# Varying a minibinder against an HTH hxlR-type domain-containing protein

Our target was an HTH hxlR-type domain-containing protein from Bacillales.

Target sequence: MIGGKWSLLILCHLRKRTVRFCEFPKLIPGLTQKILTKHLRELENHGLVHRTVFPEIPPKVEYSLTDHGKSLGPVLDCLEQWGKDHLNRARSLNRCADNSAD

Starting binder sequence: PTPREVIRRILSLVRRARRSSGAAARRLHRAIERALETLLRLMPGDDNVSDLWYYFFIDLADAVDKGDAAARDRAFDNLEALSEKMLA

Co-folded model of the target and the binder:
């Protein structure tokens, strides 16, 4: 269902707002259009994201979470909190090292 | 090649692929893919190149997978229109 860090990062951004296809590589460093295409198709096939086409020339396309995709919110919150706890622990160790250096 | 030369090639290939079927269409689709990869390398971060990528790899692919002729025509219209706009 969730295919590694790229899918998680995409979902985390979509929790915040709708995102255009062309915006994702700018929001997620290292994400290419090829990788993005693969993961968006997987997420759509799993019913986690939805496309909305706005009538323009050329058409604007935005991605958003489906109701099913939104149900992952608690899981994403747990992962985010775990990451914050890990980072804070690492910062504590680094701060001690910084204090002992000039 | 220059970005304009690659865009002209994409437009030509798209017009031919639209009128093609079977093995010829598959060859043209692979050529479009290679041209889009080249264009993305030449113009990294360009919104129009990202939109061309979307129309080909997602929009057109979905239309073909579903057998939706109207969606297929619209995807080709969008590919042609955006390519022409970029050349103007």
């Amino acid at each position: 269902m969730i295919g590694g860090k790229w899918s998680l990062l995409i979902l985390c951004h979509l929790r915040k707002r709708t995102v255009r296809f062309c915006e994702f590589p700018k929001l997620i460093p290292g994400l290419t259009q090829k990788i993005l295409t693969k993961h968006l198709r997987e997420l759509e096939n799993h019913g986690l994201v939805h496309r909305t086409v706005f009538p323009e020339i050329p058409p604007k396309v935005e991605y958003s979470l489906t109701d099913h995709g939104k149900s992952l919110g608690p899981v994403l919150d747990c992962l985010e909190q775990w990451g914050k706890d890990h980072l804070n622990r690492a910062r504590s160790l680094n701060r001690c090292a910084d204090n002992s250096a000039d | 090649p220059t970005p304009r030369e690659v865009i002209r090639r994409i437009l030509s290939l798209v017009r031919r692929a639209r009128r093609s079927s079977g093995a010829a269409a598959r060859r043209l689709h692979r050529a479009i893919e290679r041209a889009l990869e080249t264009l993305l390398r030449l113009m990294p971060g360009d919104d129009n190149v990202s939109d061309l990528w979307y129309y080909f790899f997602i929009d057109l692919a979905d239309a073909v997978d579903k057998g939706d002729a109207a969606a297929r025509d619209r995807a080709f219209d969008n590919l042609e229109a955006l390519s022409e706009k970029m050349l103007a």

Every structure and every effect on binding here was computed rather than measured, so take them as informed guesses.

## 1. Asp51Gly

For the Asp51Gly candidate, predicted binding to the target improved over the start. Asp51, on the binder's third helix, had only grazed target Arg20 and Cys22, and glycine instead lay lightly against target Pro58 and Pro59. Binder Tyr54 gained packing on Pro59, and binder Glu33 formed a salt bridge with target Lys34, although binder Asp47 lost its bridge to target Lys26. Removing the side chain may have let the helix settle beside the proline loop. This candidate became the parent, the design on which further mutations were made.

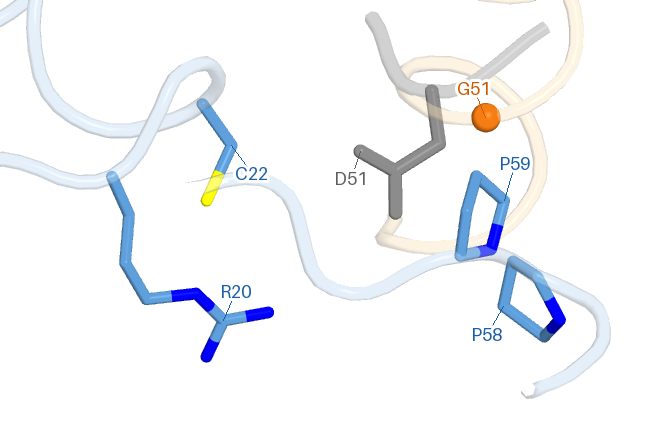
Asp51Gly near target Arg20, Cys22, Pro58 and Pro59, with the old side chain gray, the new one orange and target residues blue. Only one of the repeated predictions is pictured each time, with dashes for its possible hydrogen bonds; the text follows the consensus of the predictions, so the two can differ.

## 2. Ala61Glu/Asp62Glu/Lys85Arg

Ala61Glu/Asp62Glu/Lys85Arg yielded a binder predicted to grip the target less firmly than the parent. It docked differently, with Glu61 pairing with target Lys34. Glu62 kept the aspartate's salt bridge to target Arg41 but lost that to Arg51. On the fourth helix, Arg85 hydrogen-bonded to the backbone of target Glu56 instead of Ile57. We could not blame any single mutation, and the parent stayed.

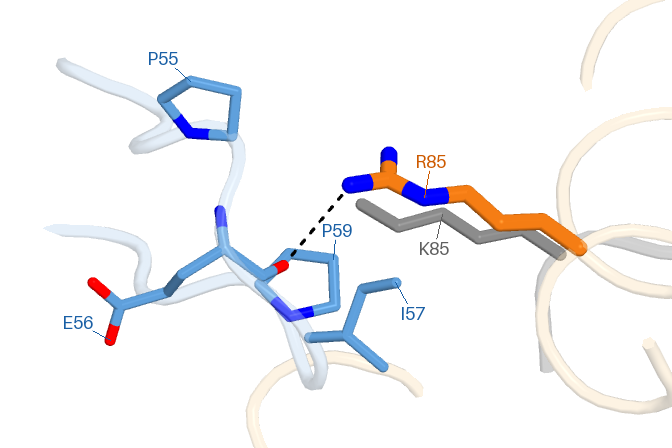
Lys85Arg near target Glu56 and Ile57, with the old binder laid onto the new pose.

## 3. Ile58Gln

With Ile58Gln, the binder was expected to grip the target far worse. From the third helix, isoleucine had rested against target Phe21, Thr37 and Arg41. Glutamine kept Thr37 and hydrogen-bonded to target Arg51 and Tyr63, but gave up Phe21 and Arg41. Apparently, the new hydrogen bonds could not repay the loss of nonpolar packing.

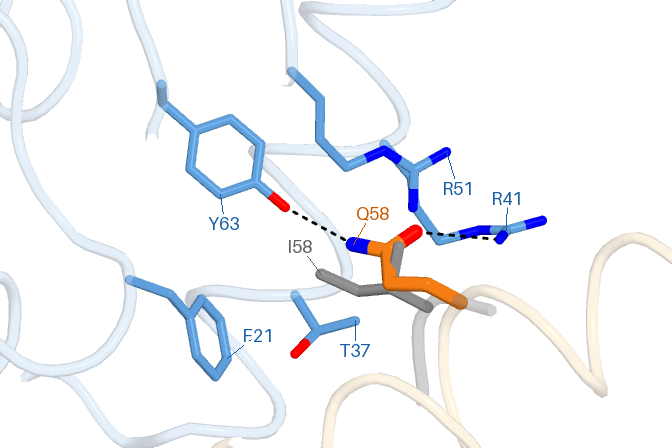
Ile58Gln among target Phe21, Thr37, Arg41, Arg51 and Tyr63.

## 4. Trp53Ser

Relative to the parent, Trp53Ser was predicted to bind far better. The tryptophan, also on the third helix, had covered target Phe21, Gln33 and Lys34. Serine still met Phe21 and Gln33, and added a hydrogen bond to the latter. Meanwhile, binder Glu37 gained hydrogen bonds to the backbone of target Gln33 and Lys34, suggesting that less bulk allowed a closer approach. This became the new parent.

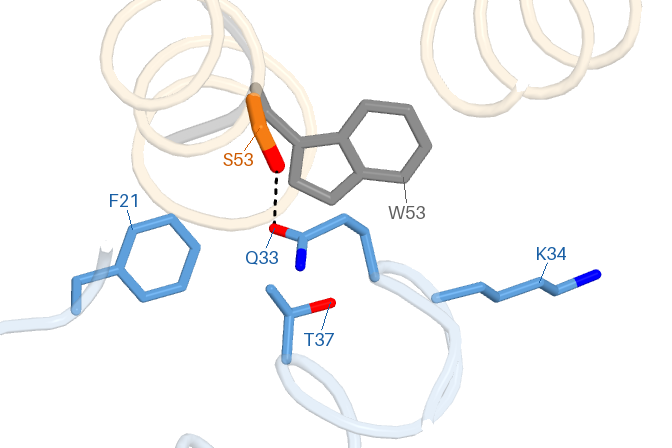
Trp53Ser beside target Phe21, Gln33, Lys34 and Thr37.

## 5. Gly51Asn

Next came Gly51Asn, whose modelled binding was far weaker than the parent's. Asparagine pressed against target Pro58 and Pro59 and hydrogen-bonded to the Pro59 backbone. But consider the cost elsewhere: binder Ser53 lost its hydrogen bond to target Gln33, while binder Tyr54 and Ile58 came away from target Pro59 and Phe21, respectively. A side chain here probably wedged the helix out of place.

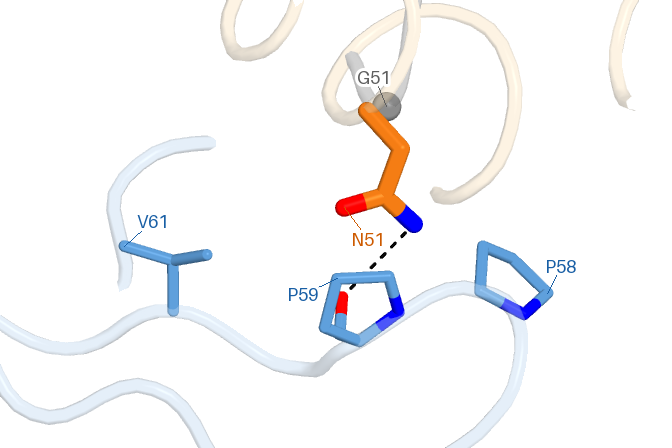
Gly51Asn beside target Pro58, Pro59 and Val61.

## 6. Leu82Tyr

The sequence containing Leu82Tyr bound the target much more loosely in the prediction. Leucine, on the fourth helix, had sat against target Ile57 and Pro58, and tyrosine extended that contact to Pro59. However, binder Tyr54 lost its hold on target Arg51, and binder Lys85 its hydrogen bond to the Ile57 backbone. The ring may have been too bulky for this loop.

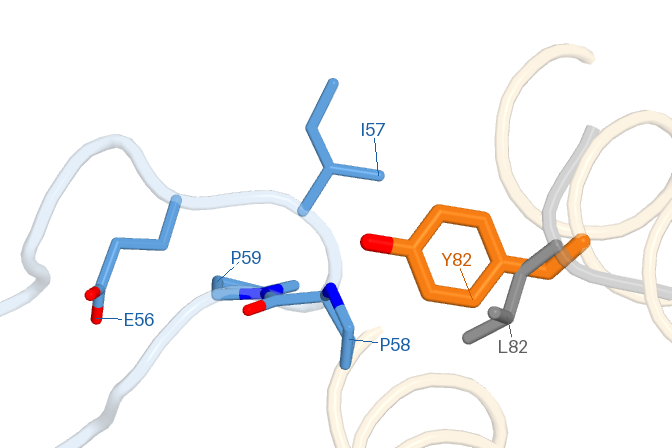
Leu82Tyr beside target Glu56, Ile57, Pro58 and Pro59.

## 7. Asn78His

For the Asn78His candidate, computed binding persisted essentially unchanged. Asparagine and histidine alike only brushed target Ile57 from the fourth helix, so there was presumably little to gain or lose. The parent kept its asparagine.

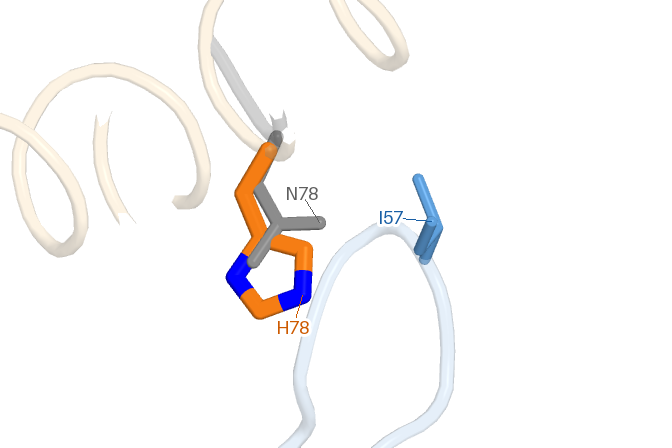
Asn78His near target Ile57.

## 8. Asp47Trp/Tyr55Leu/Lys85Trp

Asp47Trp/Tyr55Leu/Lys85Trp yielded a binder with a far weaker predicted grip than the parent's. On the third helix, Asp47 had made only glancing contact, whereas Trp47 spread over a target patch including Phe21, Cys22, Leu31 and Leu36. Tyr55 had rested on target Pro59, but Leu55 met Phe21, Thr37 and Val61. Trp85 traded a hydrogen bond to the target's Ile57 backbone for packing on Ile57 and Pro58. The whole binder had shifted, and the added hydrophobic contact seemingly did not compensate.

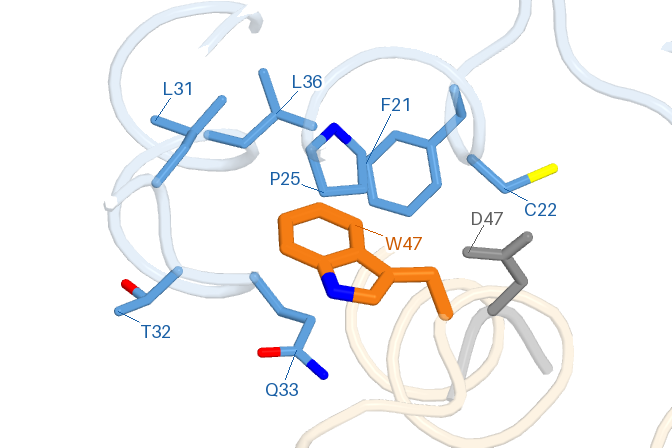
Asp47Trp near target Phe21, Cys22, Leu31 and Leu36, with the old binder laid onto the new pose.

## 9. Asp47Gly/Ala61Gly/Lys85His

With Asp47Gly/Ala61Gly/Lys85His, the modelled grip was far worse. The candidate could not be placed reliably, so we had only the old contacts to go on. Binder Asp47 and Ala61 had skimmed the target, while Lys85 had bonded to the backbone of target Ile57. Losing that bond or loosening the third helix with glycines might have been responsible.

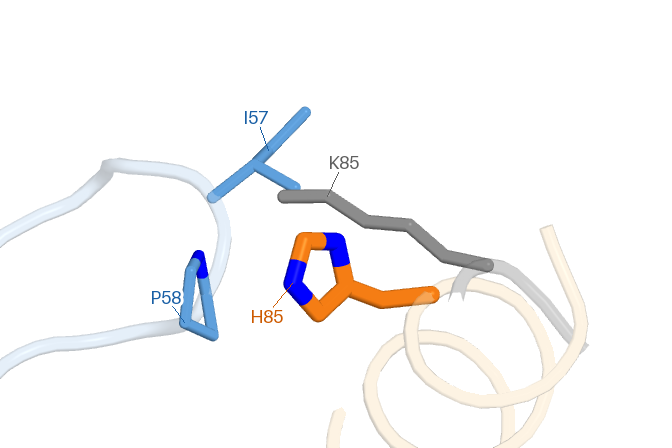
Lys85His with target Ile57 and Pro58.

## 10. Gly51Trp

Relative to the parent, Gly51Trp was expected to bind far worse. Where glycine had made little contact, tryptophan lay against target Phe21, Pro58, Pro59 and Val61. Binder Glu37 exchanged its hold on target Gln33 for a salt bridge to Lys34, and binder Glu33 lost its packing on that lysine. As with asparagine, filling this space seemed to disturb the fit elsewhere.

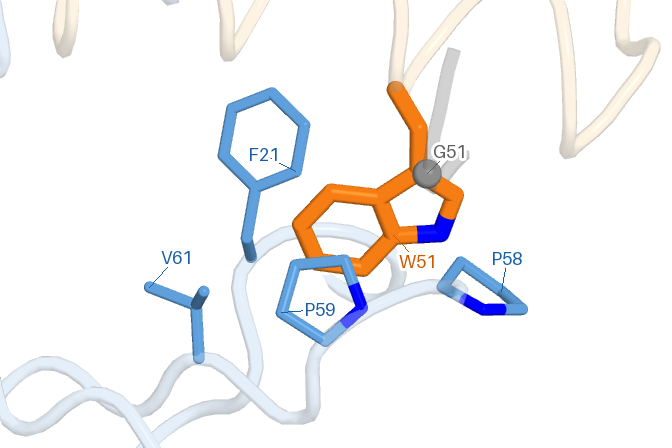
Gly51Trp among target Phe21, Pro58, Pro59 and Val61.

## 11. Leu40Glu/Ser53Trp/Phe57Gly

That brought us to Leu40Glu/Ser53Trp/Phe57Gly, whose predicted binding was stronger than the parent's. Glu40, on the second helix, kept leucine's packing on target Gln33 and added a hydrogen bond to its backbone. Trp53 again covered target Phe21, Gln33 and Lys34. Phe57 had leaned on target Gln33, Lys34 and Thr37, whereas glycine scarcely reached the surface.

Why was tryptophan acceptable now, when removing it had helped so much? Perhaps Trp53 and Phe57, a helical turn apart, had crowded the same patch, and shrinking either brought relief. No candidate separated these mutations, and all three passed into the new parent.

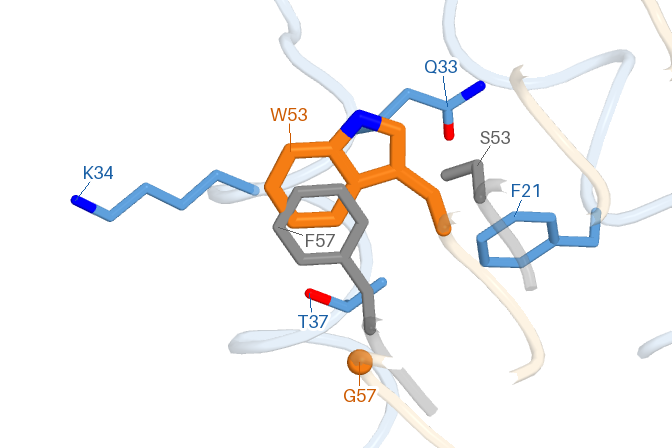
Ser53Trp and Phe57Gly beside target Phe21, Gln33, Lys34 and Thr37.

## 12. Ser50Thr/Ile58Leu/Leu82Phe

The sequence containing Ser50Thr/Ile58Leu/Leu82Phe was computed to bind much more loosely. No trustworthy arrangement of the complex emerged. In the parent, Ser50 had hydrogen-bonded to target Gln33, Ile58 had met target Thr37 and Arg41, and Leu82 had met target Ile57 and Pro58. Each mutation roughly preserved polarity, so shape probably mattered at one or more of these sites.

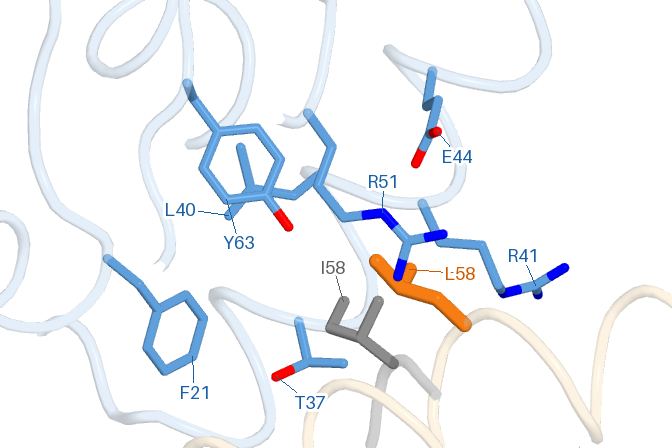
Ile58Leu with target Phe21, Thr37, Arg41 and Arg51.

## 13. Asp59Gln

For the Asp59Gln candidate, predicted binding deteriorated sharply. Asp59, on the third helix, had formed a salt bridge with target Arg51. With neutral glutamine, the binder's placement became uncertain, which suggested that a negative charge here helped to anchor it.

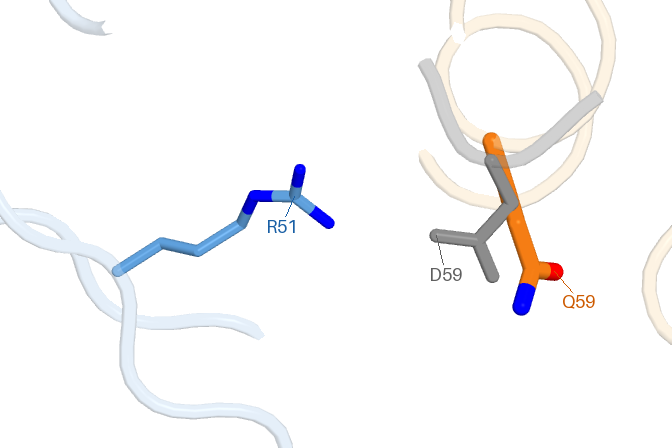
Asp59Gln near target Arg51, with the variant laid onto the earlier design's pose.

## 14. Trp53Gln/Gly57Lys/Ile58Asn

Trp53Gln/Gly57Lys/Ile58Asn yielded a binder expected to hold the target far less firmly than the parent. Gln53 retained only target Gln33 among tryptophan's partners. Lys57 reached target Thr37, but Asn58 hardly touched it and lost target Arg41. Binder Asp59 also lost its salt bridge to target Arg51. Stripping nonpolar surface from the third helix was a plausible cause, though the mutations were not tested separately.

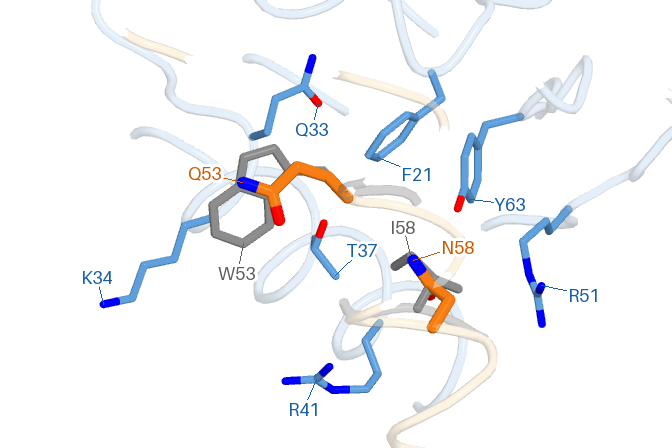
Ile58Asn and Trp53Gln near target Phe21, Gln33, Lys34, Thr37 and Arg41.

## 15. Lys66Arg

With Lys66Arg, the binder's modelled grip was about the same. This third-helix position kept its positive charge, and neither side chain made lasting contact with the target. The mutation was not carried forward.

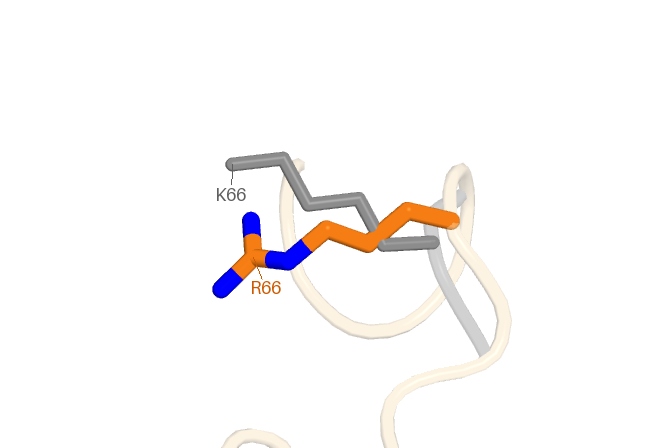
Lys66Arg, with no target residue close enough to be drawn.

## 16. Glu37Leu

Relative to the parent, Glu37Leu was predicted to bind about equally well. On the second helix, a salt bridge to target Lys34 gave way to packing against that lysine, and binder Glu40 gained a hydrogen bond to target Gln33. Lysine offers a hydrocarbon stem as well as a charged tip, which may explain the even trade. The parent kept Glu37.

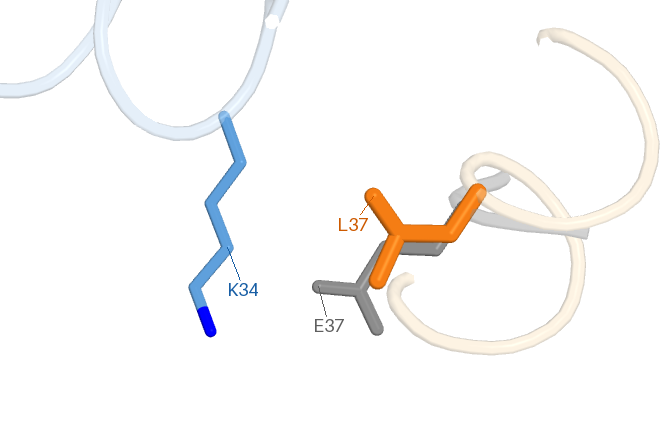
Glu37Leu beside target Lys34.

## 17. Glu40Asn

Then came Glu40Asn, whose computed binding was on par with the parent's. The shorter asparagine only grazed target Gln33, giving up glutamate's packing and backbone hydrogen bond. Those contacts apparently counted for little, a reason not to credit Glu40 alone for the gain in candidate 11. The parent stayed.

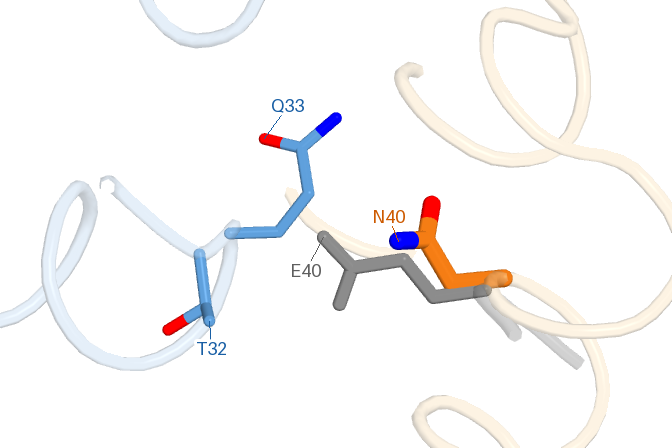
Glu40Asn near target Thr32 and Gln33.

## 18. Asp59Glu

The sequence containing Asp59Glu bound with roughly unchanged tightness in the prediction. Glutamate made only slight contact with target Arg51, without aspartate's salt bridge. Recall that glutamine, similar in size but neutral, had fared far worse. Negative charge near the arginine therefore seemed to matter more than a precise pairing. Asp59 was retained.

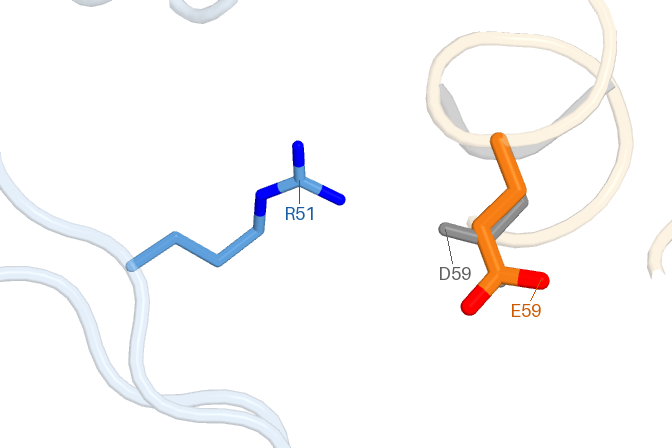
Asp59Glu near target Arg51.

## 19. Glu33Trp/Trp53Ala/Tyr54Asp

For the Glu33Trp/Trp53Ala/Tyr54Asp candidate, predicted binding deteriorated. Binder Trp33, on the second helix, lay against target Gln33 and Lys34 but could not keep glutamate's salt bridge, and Ala53 no longer reached Lys34. Asp54 paired with target Arg51 while giving up tyrosine's packing on target Phe21, Pro59 and Val61. The lost aromatic contacts may have outweighed the new charge pair, and the parent stood.

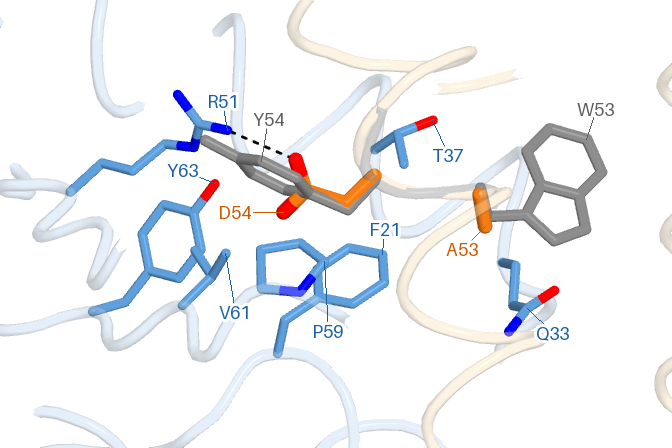
Tyr54Asp and Trp53Ala among target Phe21, Gln33, Arg51, Pro59 and Val61.

## What this target wants from a binder

The best design overall was candidate 11, predicted to bind far better than the start, with a confidently modelled interface. Because position 53 had returned to tryptophan, its net mutations were Leu40Glu/Asp51Gly/Phe57Gly.

Final binder sequence: PTPREVIRRILSLVRRARRSSGAAARRLHRAIERALETLERLMPGDDNVSGLWYYFGIDLADAVDKGDAAARDRAFDNLEALSEKMLA

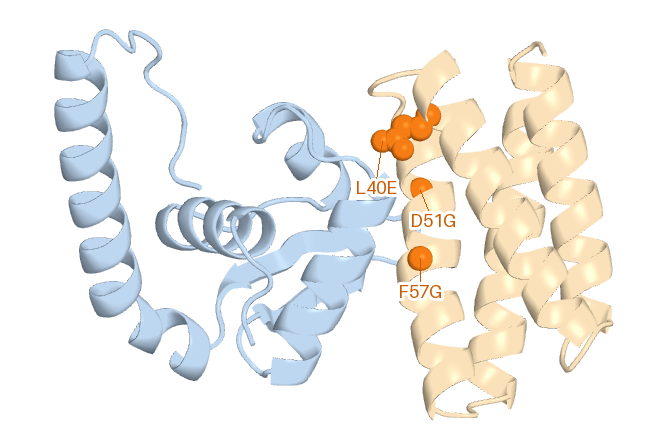
The final complex, with the target pale blue, the binder pale orange and side chains that differ from the start as orange spheres.

The predictions favored a nonpolar center on the binder's third helix, with Tyr54 against target Phe21, Arg51, Pro59 and Val61, and Ile58 against target Thr37 and Arg41. They also favored leaving room: glycine at binder position 51, beside the target's prolines, and an aromatic ring at binder position 53 or 57 rather than both.

Around that center, the favored design met positive charges with acids. Binder position 59 accepted either acid opposite target Arg51, binder Asp62 and Asp65 paired with target Arg41, and binder Glu33 with target Lys34. Binder Leu82 and Lys85 held the target loop around Ile57, while binder positions 37, 40, 66 and 78 tolerated the single mutations tried.

The predictions argued against adding a side chain at binder position 51, making 58 polar, neutralizing 59 or putting an aromatic ring at 82. Several such mutations made new local contacts and still fared worse, so always ask what the rest of the interface gave up.